Side-chain substitutions in a minibinder against a Streptomyces transglycosylase SLT domain

The chemical problem at this site is that aromatic and aliphatic side chains sit among charged ones, on a surface made of both helices and loops. A binder has to cover the greasy parts without stranding polar groups that were comfortable in water. The target is the transglycosylase SLT domain-containing protein from Streptomyces goshikiensis, and the binder has 63 residues. All structures and outcomes here are computed, and none comes from an experiment.

Target sequence: MARRRTFNLAVAAIATCTSLMIGAPAASASAQGPAEQGQIIRDVFIRWGGLSSGEADKAVQIASCESGLNPQAVGAFGTAIGLFQILPGMWRDYGDSGDPYNSYDNSKAAVRIYLAYQRSWTRVWPGCA

Starting binder: MRSKDEIDGVEIVAITKKYLYLAFKGKTKKYPLSELEKNGVKTEEDLLAFQRKIADAGSLDVL

Structure prediction before any mutation:
């Protein structure tokens, strides 16, 4: 008769733990499609950068041309990285210890570069401007 | 995109989807990426070697 109490307690504890559903899939959610990446770029340009909606729209068009809005894009020679295809020298100066594969960090670097180059799309991204 | 990288006076001006733009001794030349690949210039290491080849030759006309 004593075996039934210990068995029921163990089963209840196991079932409770298994339903905890660790939020492990956060990494897969960060790989959402172009619309989400476009919204990240707009949020960075407008809300973080204080730039206009028109500038944010242009930035999305530039990133679409540069990377296909793929934050994992790697360009020529394995050197251009992420949404805005930022090159190593530019990343060194404008990346601010961020990750060039991170959509927010890459977009922040793009804001810094754009401002540093007199808000000129053609001076920074001549192939896509 | 525009670049700031330089080796031995050979500056990477920009890399676009189709071209590498290099500057050396006040001159600029564009190189089709397809032609660079055909000539074994595919990786960052290959690009560095290509820039050094230009510097050693004293000329952008090395491809």
């Amino acid at each position: 008769m004593a075996r039934r109490r210990t068995f029921n307690l163990a089963v209840a504890a196991i079932a409770t733990c298994t339903s905890l559903m660790i939020g492990a899939p956060a990494a897969s959610a960060s790989a959402q499609g172009p619309a989400e990446q476009g919204q990240i770029i707009r949020d960075v340009f407008i809300r973080w950068g204080g730039l206009s909606s028109g500038e944010a729209d242009k930035a999305v068009q530039i990133a679409s041309c540069e990377s296909g809005l793929n934050p994992q894009a790697v360009g020529a020679f394995g050197t251009a990285i992420g949404l805005f295809q930022i090159l190593p020298g530019m990343w060194r100066d404008y990346g601010d210890s961020g990750d060039p594969y991170n959509s927010y960090d890459n977009s922040k670097a793009a804001v810094r570069i754009y401002l540093a180059y007199q808000r000129s799309w053609t001076r920074v991204w001549p192939g896509c401007a | 995109m525009r670049s700031k990288d330089e080796i031995d006076g050979v500056e990477i001006v920009a890399i676009t989807k189709k071209y590498l733009y290099l500057a050396f001794k006040g001159k600029t030349k564009k190189y089709p990426l397809s032609e660079l690949e055909k000539n074994g210039v595919k990786t960052e290491e290959d690009l560095l070697a290509f820039q050094r080849k230009i510097a050693d030759a004293g000329s952008l006309d090395v491809l």

The binder's N-terminal loop lies against target M90, Y117 and V124, while residues from its strands and helices gather around target F77. Every substitution is in the binder, and each trial is compared with the incumbent, the best design so far.

1. K4->P + V41->I. Binder K4, in the N-terminal loop, rests against target M90 and forms a salt bridge with D93, while loop residue V41 only grazes target F77. Predicted binding is weaker, so the starting design remains the incumbent. P4 touches target G89 and M90 but cannot make the salt bridge, and I41 gets no better hold on F77. Losing the charge pair or stiffening the loop could be responsible, though the two substitutions are not separated.

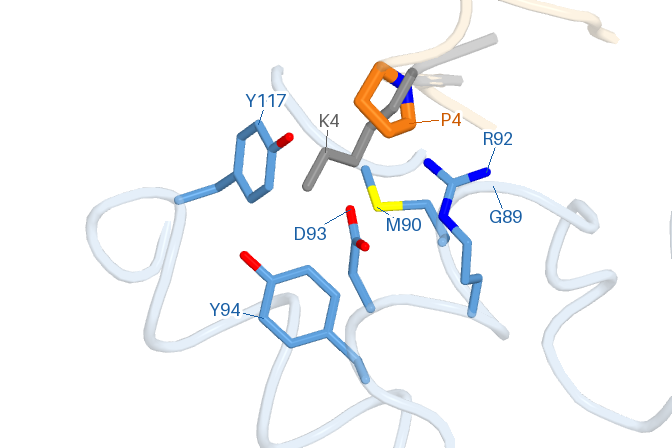
K4->P near target G89, M90 and D93, with the old side chain in gray, the new one in orange and target residues in blue. Throughout, dashed lines are the polar contacts of just the one model drawn; the discussion ignores those that don't recur across predictions.

2. R2->P. Binder R2 lies against target M90, Y117, R123 and V124, with its charge close to the like charge of R123 and its backbone hydrogen-bonded to that of V124. The variant is expected to be a much weaker binder. P2 keeps the same neighbors but loses the hydrogen bond, which shifts to binder M1, and M1 lets go of target I113. Proline has no amide hydrogen and restricts the backbone, which probably outweighs any relief from charge repulsion.

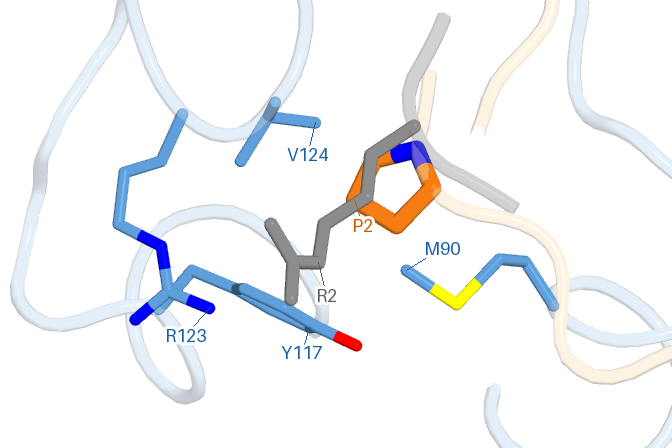
R2->P with target M90, Y117, R123 and V124.

3. R2->L + L33->V. Binder R2 again starts out beside target R123, and L33, in the first helix, contacts target A76 and F77. Predicted binding is stronger, and both substitutions go into the new incumbent. L2 preserves the arginine's packing and the backbone bond to target V124. V33 still reaches A76 and F77, and binder V41 now settles against F77 too. Removing the repulsion while keeping the hydrogen bond is a plausible explanation, but V33 may also contribute.

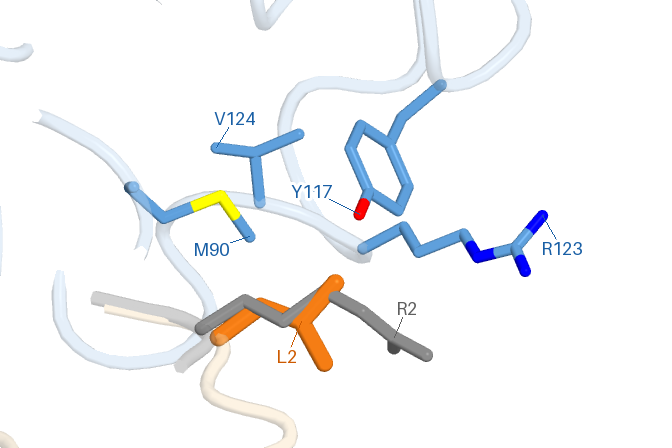
R2->L with target M90, Y117, R123 and V124.

4. I15->L + E44->W. Binder I15, on the first strand, touches target F77 and L87. E44, in the second helix, lies against target T79 and makes a backbone hydrogen bond with F77. This pair is expected to give a weaker binder and is dropped. W44 keeps the bond and extends to target P88, and L15 adds target A76, but binder L20 loses contact with F77. Touching more of the target evidently need not improve the fit.

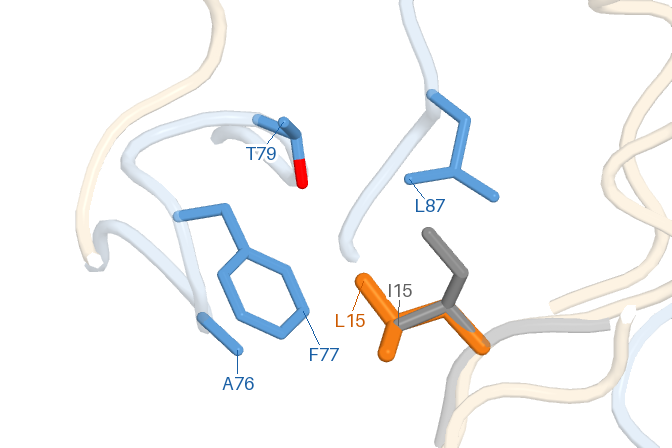
I15->L with target A76, F77, T79 and L87.

5. D5->L. In the incumbent, binder loop residue D5 only brushes target G89, although in the starting design it formed a salt bridge with target R92. The result is weaker predicted binding. L5 finds no lasting contact with the target. The immediate contacts explain little, but leucine may be left exposed where aspartate could be solvated or pair with the arginine.

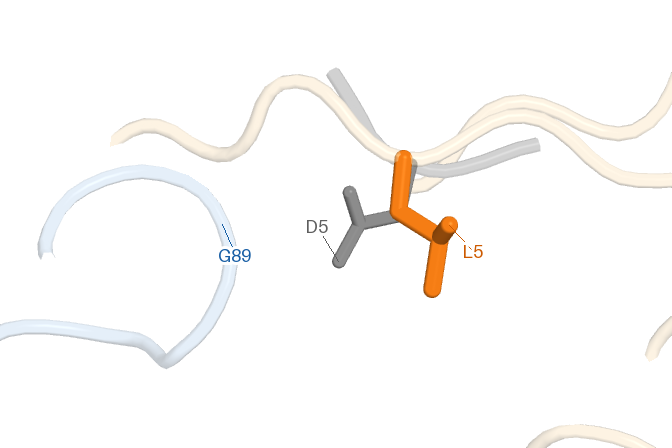
D5->L near target G89.

6. I15->L. The strand substitution is now made alone, replacing the isoleucine that touches target F77 and L87. Predicted binding is essentially unchanged, and the incumbent keeps I15. As before, L15 adds target A76 while binder L20 loses F77, perhaps an even trade between similar hydrophobic contacts. This points to W44 as the likely liability in trial 4.

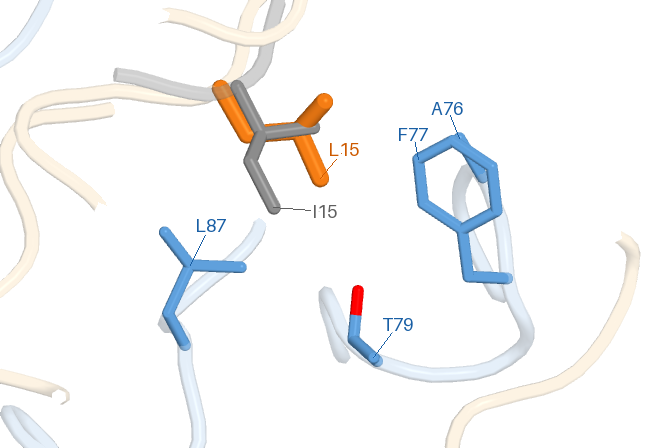
I15->L on its own, with target A76, F77, T79 and L87.

7. L2->F + K17->Y. Binder L2 contacts target M90, Y117, R123 and V124. K17, in the loop after the first strand, lies along target E66 and hydrogen-bonds to the backbone of C65 and E66. The design is expected to be a much weaker binder. F2 trades target R123 for P126, while Y17 spreads over target E66, S67 and G68 and bonds only to the E66 backbone. Elsewhere, binder M1 loses target W125, and binder I15 loses F77 and L87. The rings seem to displace the binder from its seat, though neither can be blamed individually.

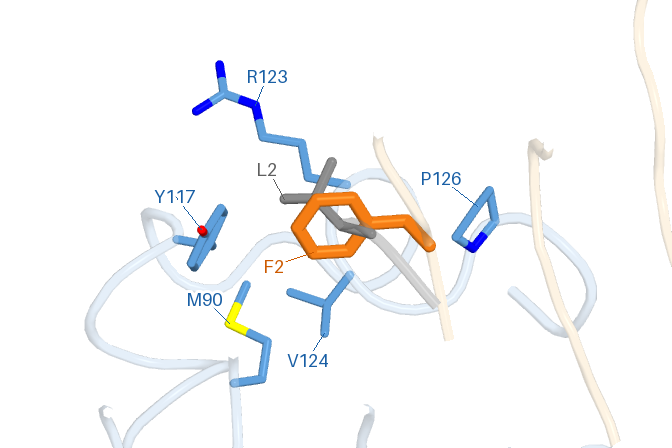
L2->F with target M90, Y117, R123, V124 and P126.

8. K17->E. This reverses the charge of the binder lysine that bonds to the backbone of target C65 and E66. Predicted binding is much weaker. E17 makes no persistent target contact. Lysine's ammonium group can donate hydrogen bonds to backbone carbonyls, whereas a carboxylate cannot and is probably repelled by target E66 as well.

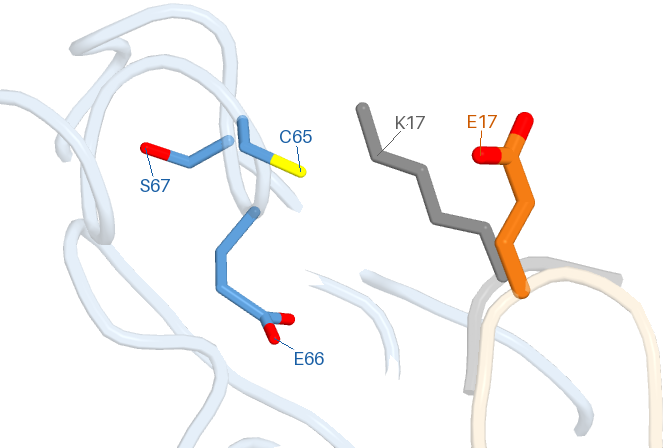
K17->E near target C65, E66 and S67.

9. T16->H. Binder T16, in the same loop, sits against target G127. With histidine here, a much weaker binder is expected. H16 keeps that contact and even adds a hydrogen bond to the G127 backbone, so the contacts do not account for the loss. The ring may be too bulky, or the loop may depend on threonine's shape.

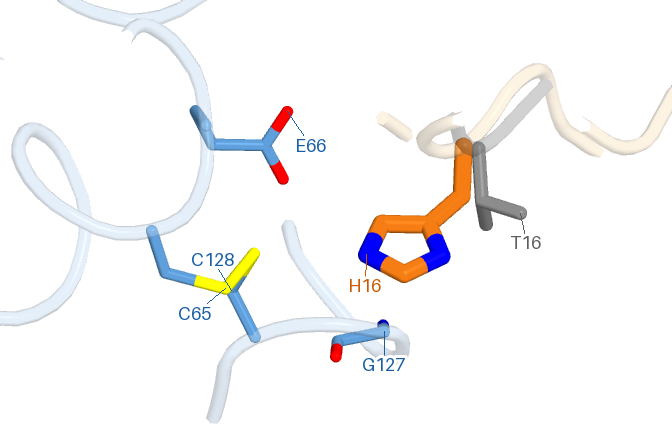
T16->H near target C65, E66, G127 and C128.

10. L2->E + K42->R. Binder L2 lies on the patch formed by target M90, Y117, R123 and V124, and loop residue K42 is at the fringe of target F77 and G78. Predicted binding comes out weaker. E2 gains a salt bridge with R123 and keeps the backbone bond to V124, but no longer nestles against that valine. R42 stays peripheral. Placing a carboxylate on a largely nonpolar patch may cost more than the salt bridge returns, although an effect of R42 cannot be excluded.

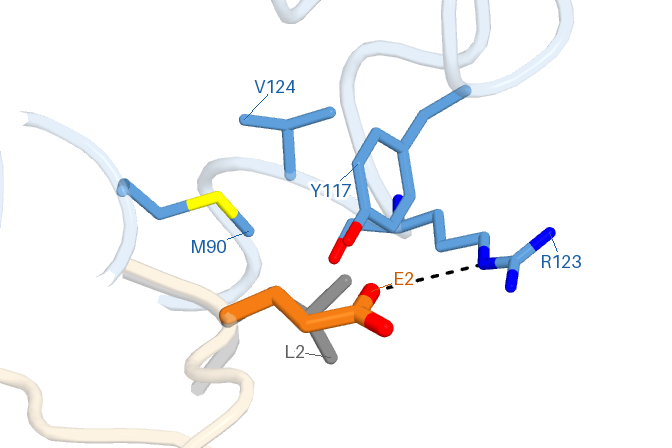
L2->E with target M90, Y117, R123 and V124.

11. V33->D + T43->K. Binder V33 contacts target A76 and F77, whereas loop residue T43 hardly reaches F77. Together they give much weaker predicted binding. D33 comes away from the target, and K43 remains marginal. The aspartate is the likelier cause, since it puts a charge into the hydrophobic cluster around F77, but it is not tested alone.

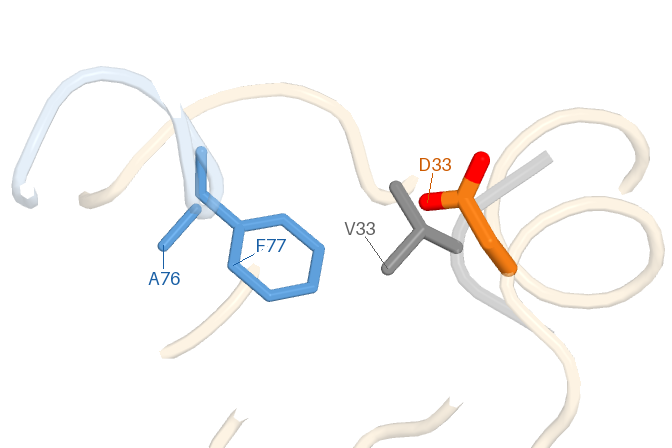
V33->D near target A76 and F77.

12. I15->L + L47->F. Binder I15 touches target F77 and L87, and L47, in the second helix, also meets F77. The expectation is a much weaker binder. F47 retains F77 and adds target T79, while binder L20 again loses F77. Since I15->L alone makes little difference, the phenylalanine is implicated, at least in this pairing. It probably crowds the space around the target's ring.

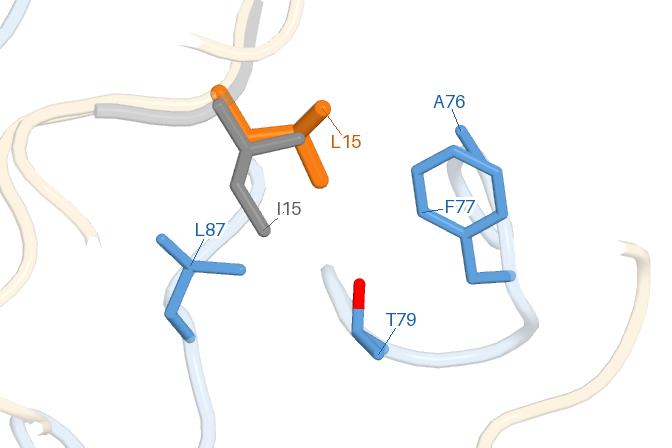
I15->L, made together with L47->F, with target A76, F77, T79 and L87.

13. L2->V. Binder L2 spans target M90, Y117, R123 and V124 and holds the backbone bond to V124. The variant is expected to be a stronger binder, and it becomes the incumbent. V2 keeps the bond but touches only Y117 and V124. Fewer contacts do not by themselves explain a gain. Valine's preference for an extended backbone may suit the pairing with target V124.

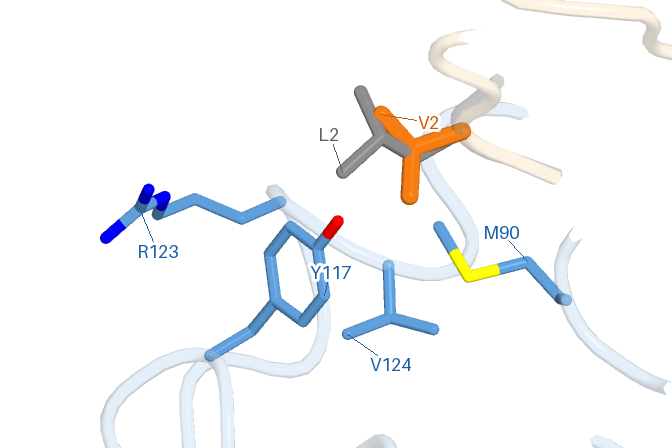
L2->V with target M90, Y117, R123 and V124.

14. A14->G + K42->Y. Binder A14, on the first strand, skims target P126, and K42 makes only glancing contact with target F77 and G78. Predicted binding is much weaker. G14 has no stable target contact, Y42 stays on the fringe, and binder T16 loses target G127. Glycine may loosen the strand that positions residues 15 to 17, but the tyrosine could share the blame.

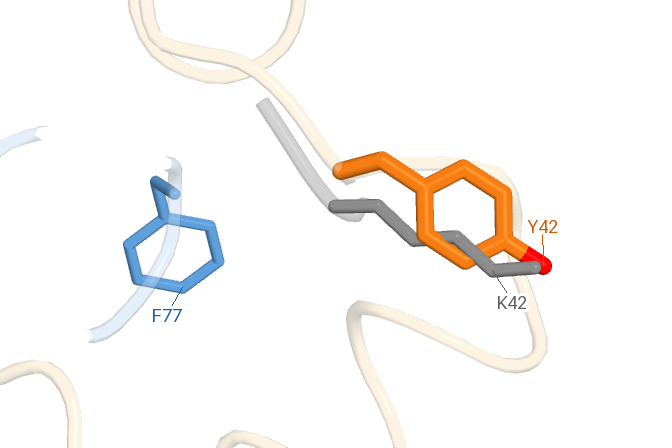
K42->Y near target F77.

15. V2->P. Binder V2 rests against target Y117 and V124 and hydrogen-bonds to the V124 backbone. Here the design is expected to be a much weaker binder. P2 keeps both neighbors, but the bond passes to binder M1, as in trial 2. Binder T16 and L20 also lose target G127 and F77, respectively. The repeated result suggests that the backbone at position 2 helps align the whole interface.

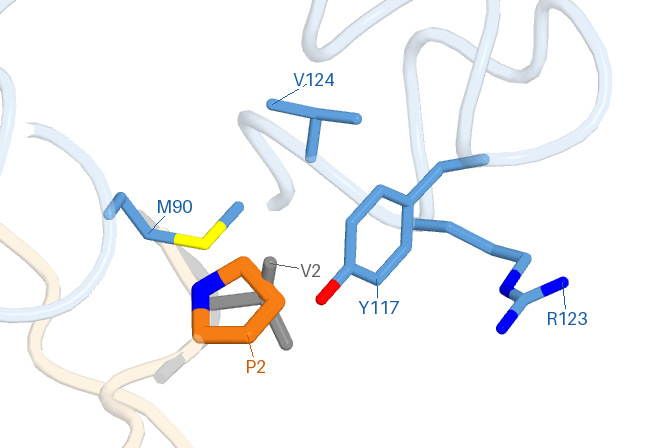
V2->P with target M90, Y117, R123 and V124.

16. E44->V. Binder E44 lies against target T79 and bonds to F77 through its backbone. Predicted binding is weaker, and E44 stays. V44 keeps the bond but loses T79, and the salt bridge between binder D5 and target R92, present in this incumbent, disappears. Valine may be too short and a poor fit for the helix. Tryptophan reached T79 without any apparent benefit, so glutamate's flexibility or polarity probably matters too.

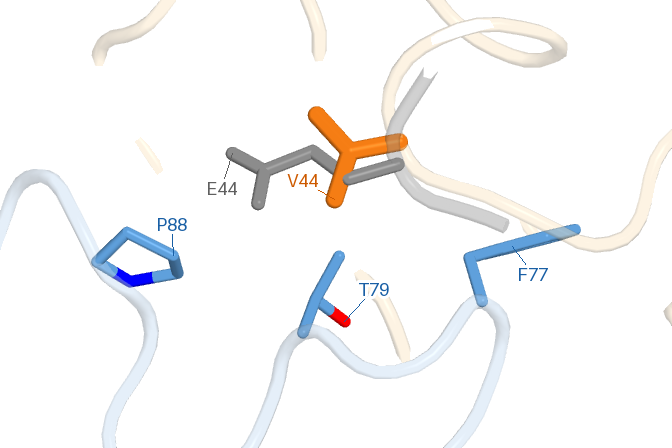
E44->V with target F77, T79 and P88.

The best design overall is that of trial 13, which differs from the start by R2->V + L33->V. Its interface is modelled with confidence, and its predicted binding is much stronger than the starting design's.

Final binder: MVSKDEIDGVEIVAITKKYLYLAFKGKTKKYPVSELEKNGVKTEEDLLAFQRKIADAGSLDVL

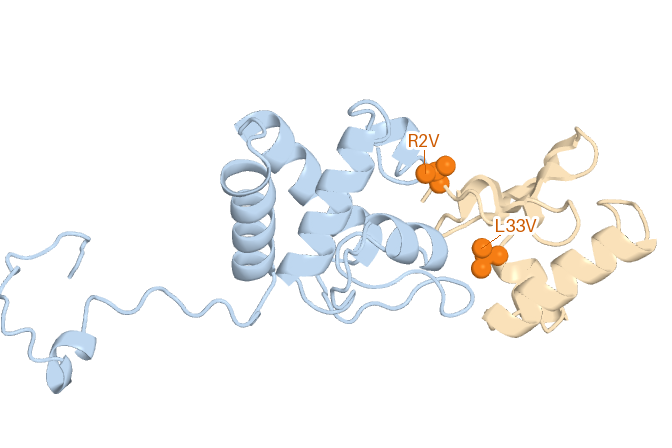
The final complex, with the target in pale blue, the binder in pale orange and the side chains that differ from the start as orange spheres.

For this target, the predictions favor an aliphatic cradle around its F77, built from binder I15, L20, V33, L36, V41 and L47. Leucine serves about equally at 15, while designs with aspartate at 33 or phenylalanine at 47 fare poorly. At the N terminus, binder M1 contacts target I86, L87, M90, I113 and W125, though it is never varied. Position 2 does best with a compact, nonpolar side chain and a backbone able to bond with target V124.

Among the polar positions, the predictions favor binder K17 against the backbone of target C65 and E66, T16 beside target G127, D5 near target R92, and E44 by target T79. They argue against proline at 2 and an acid at 17. More tentatively, because these changes came in pairs, they disfavor charge at 2, glycine at 14, and large rings added to gain contact area.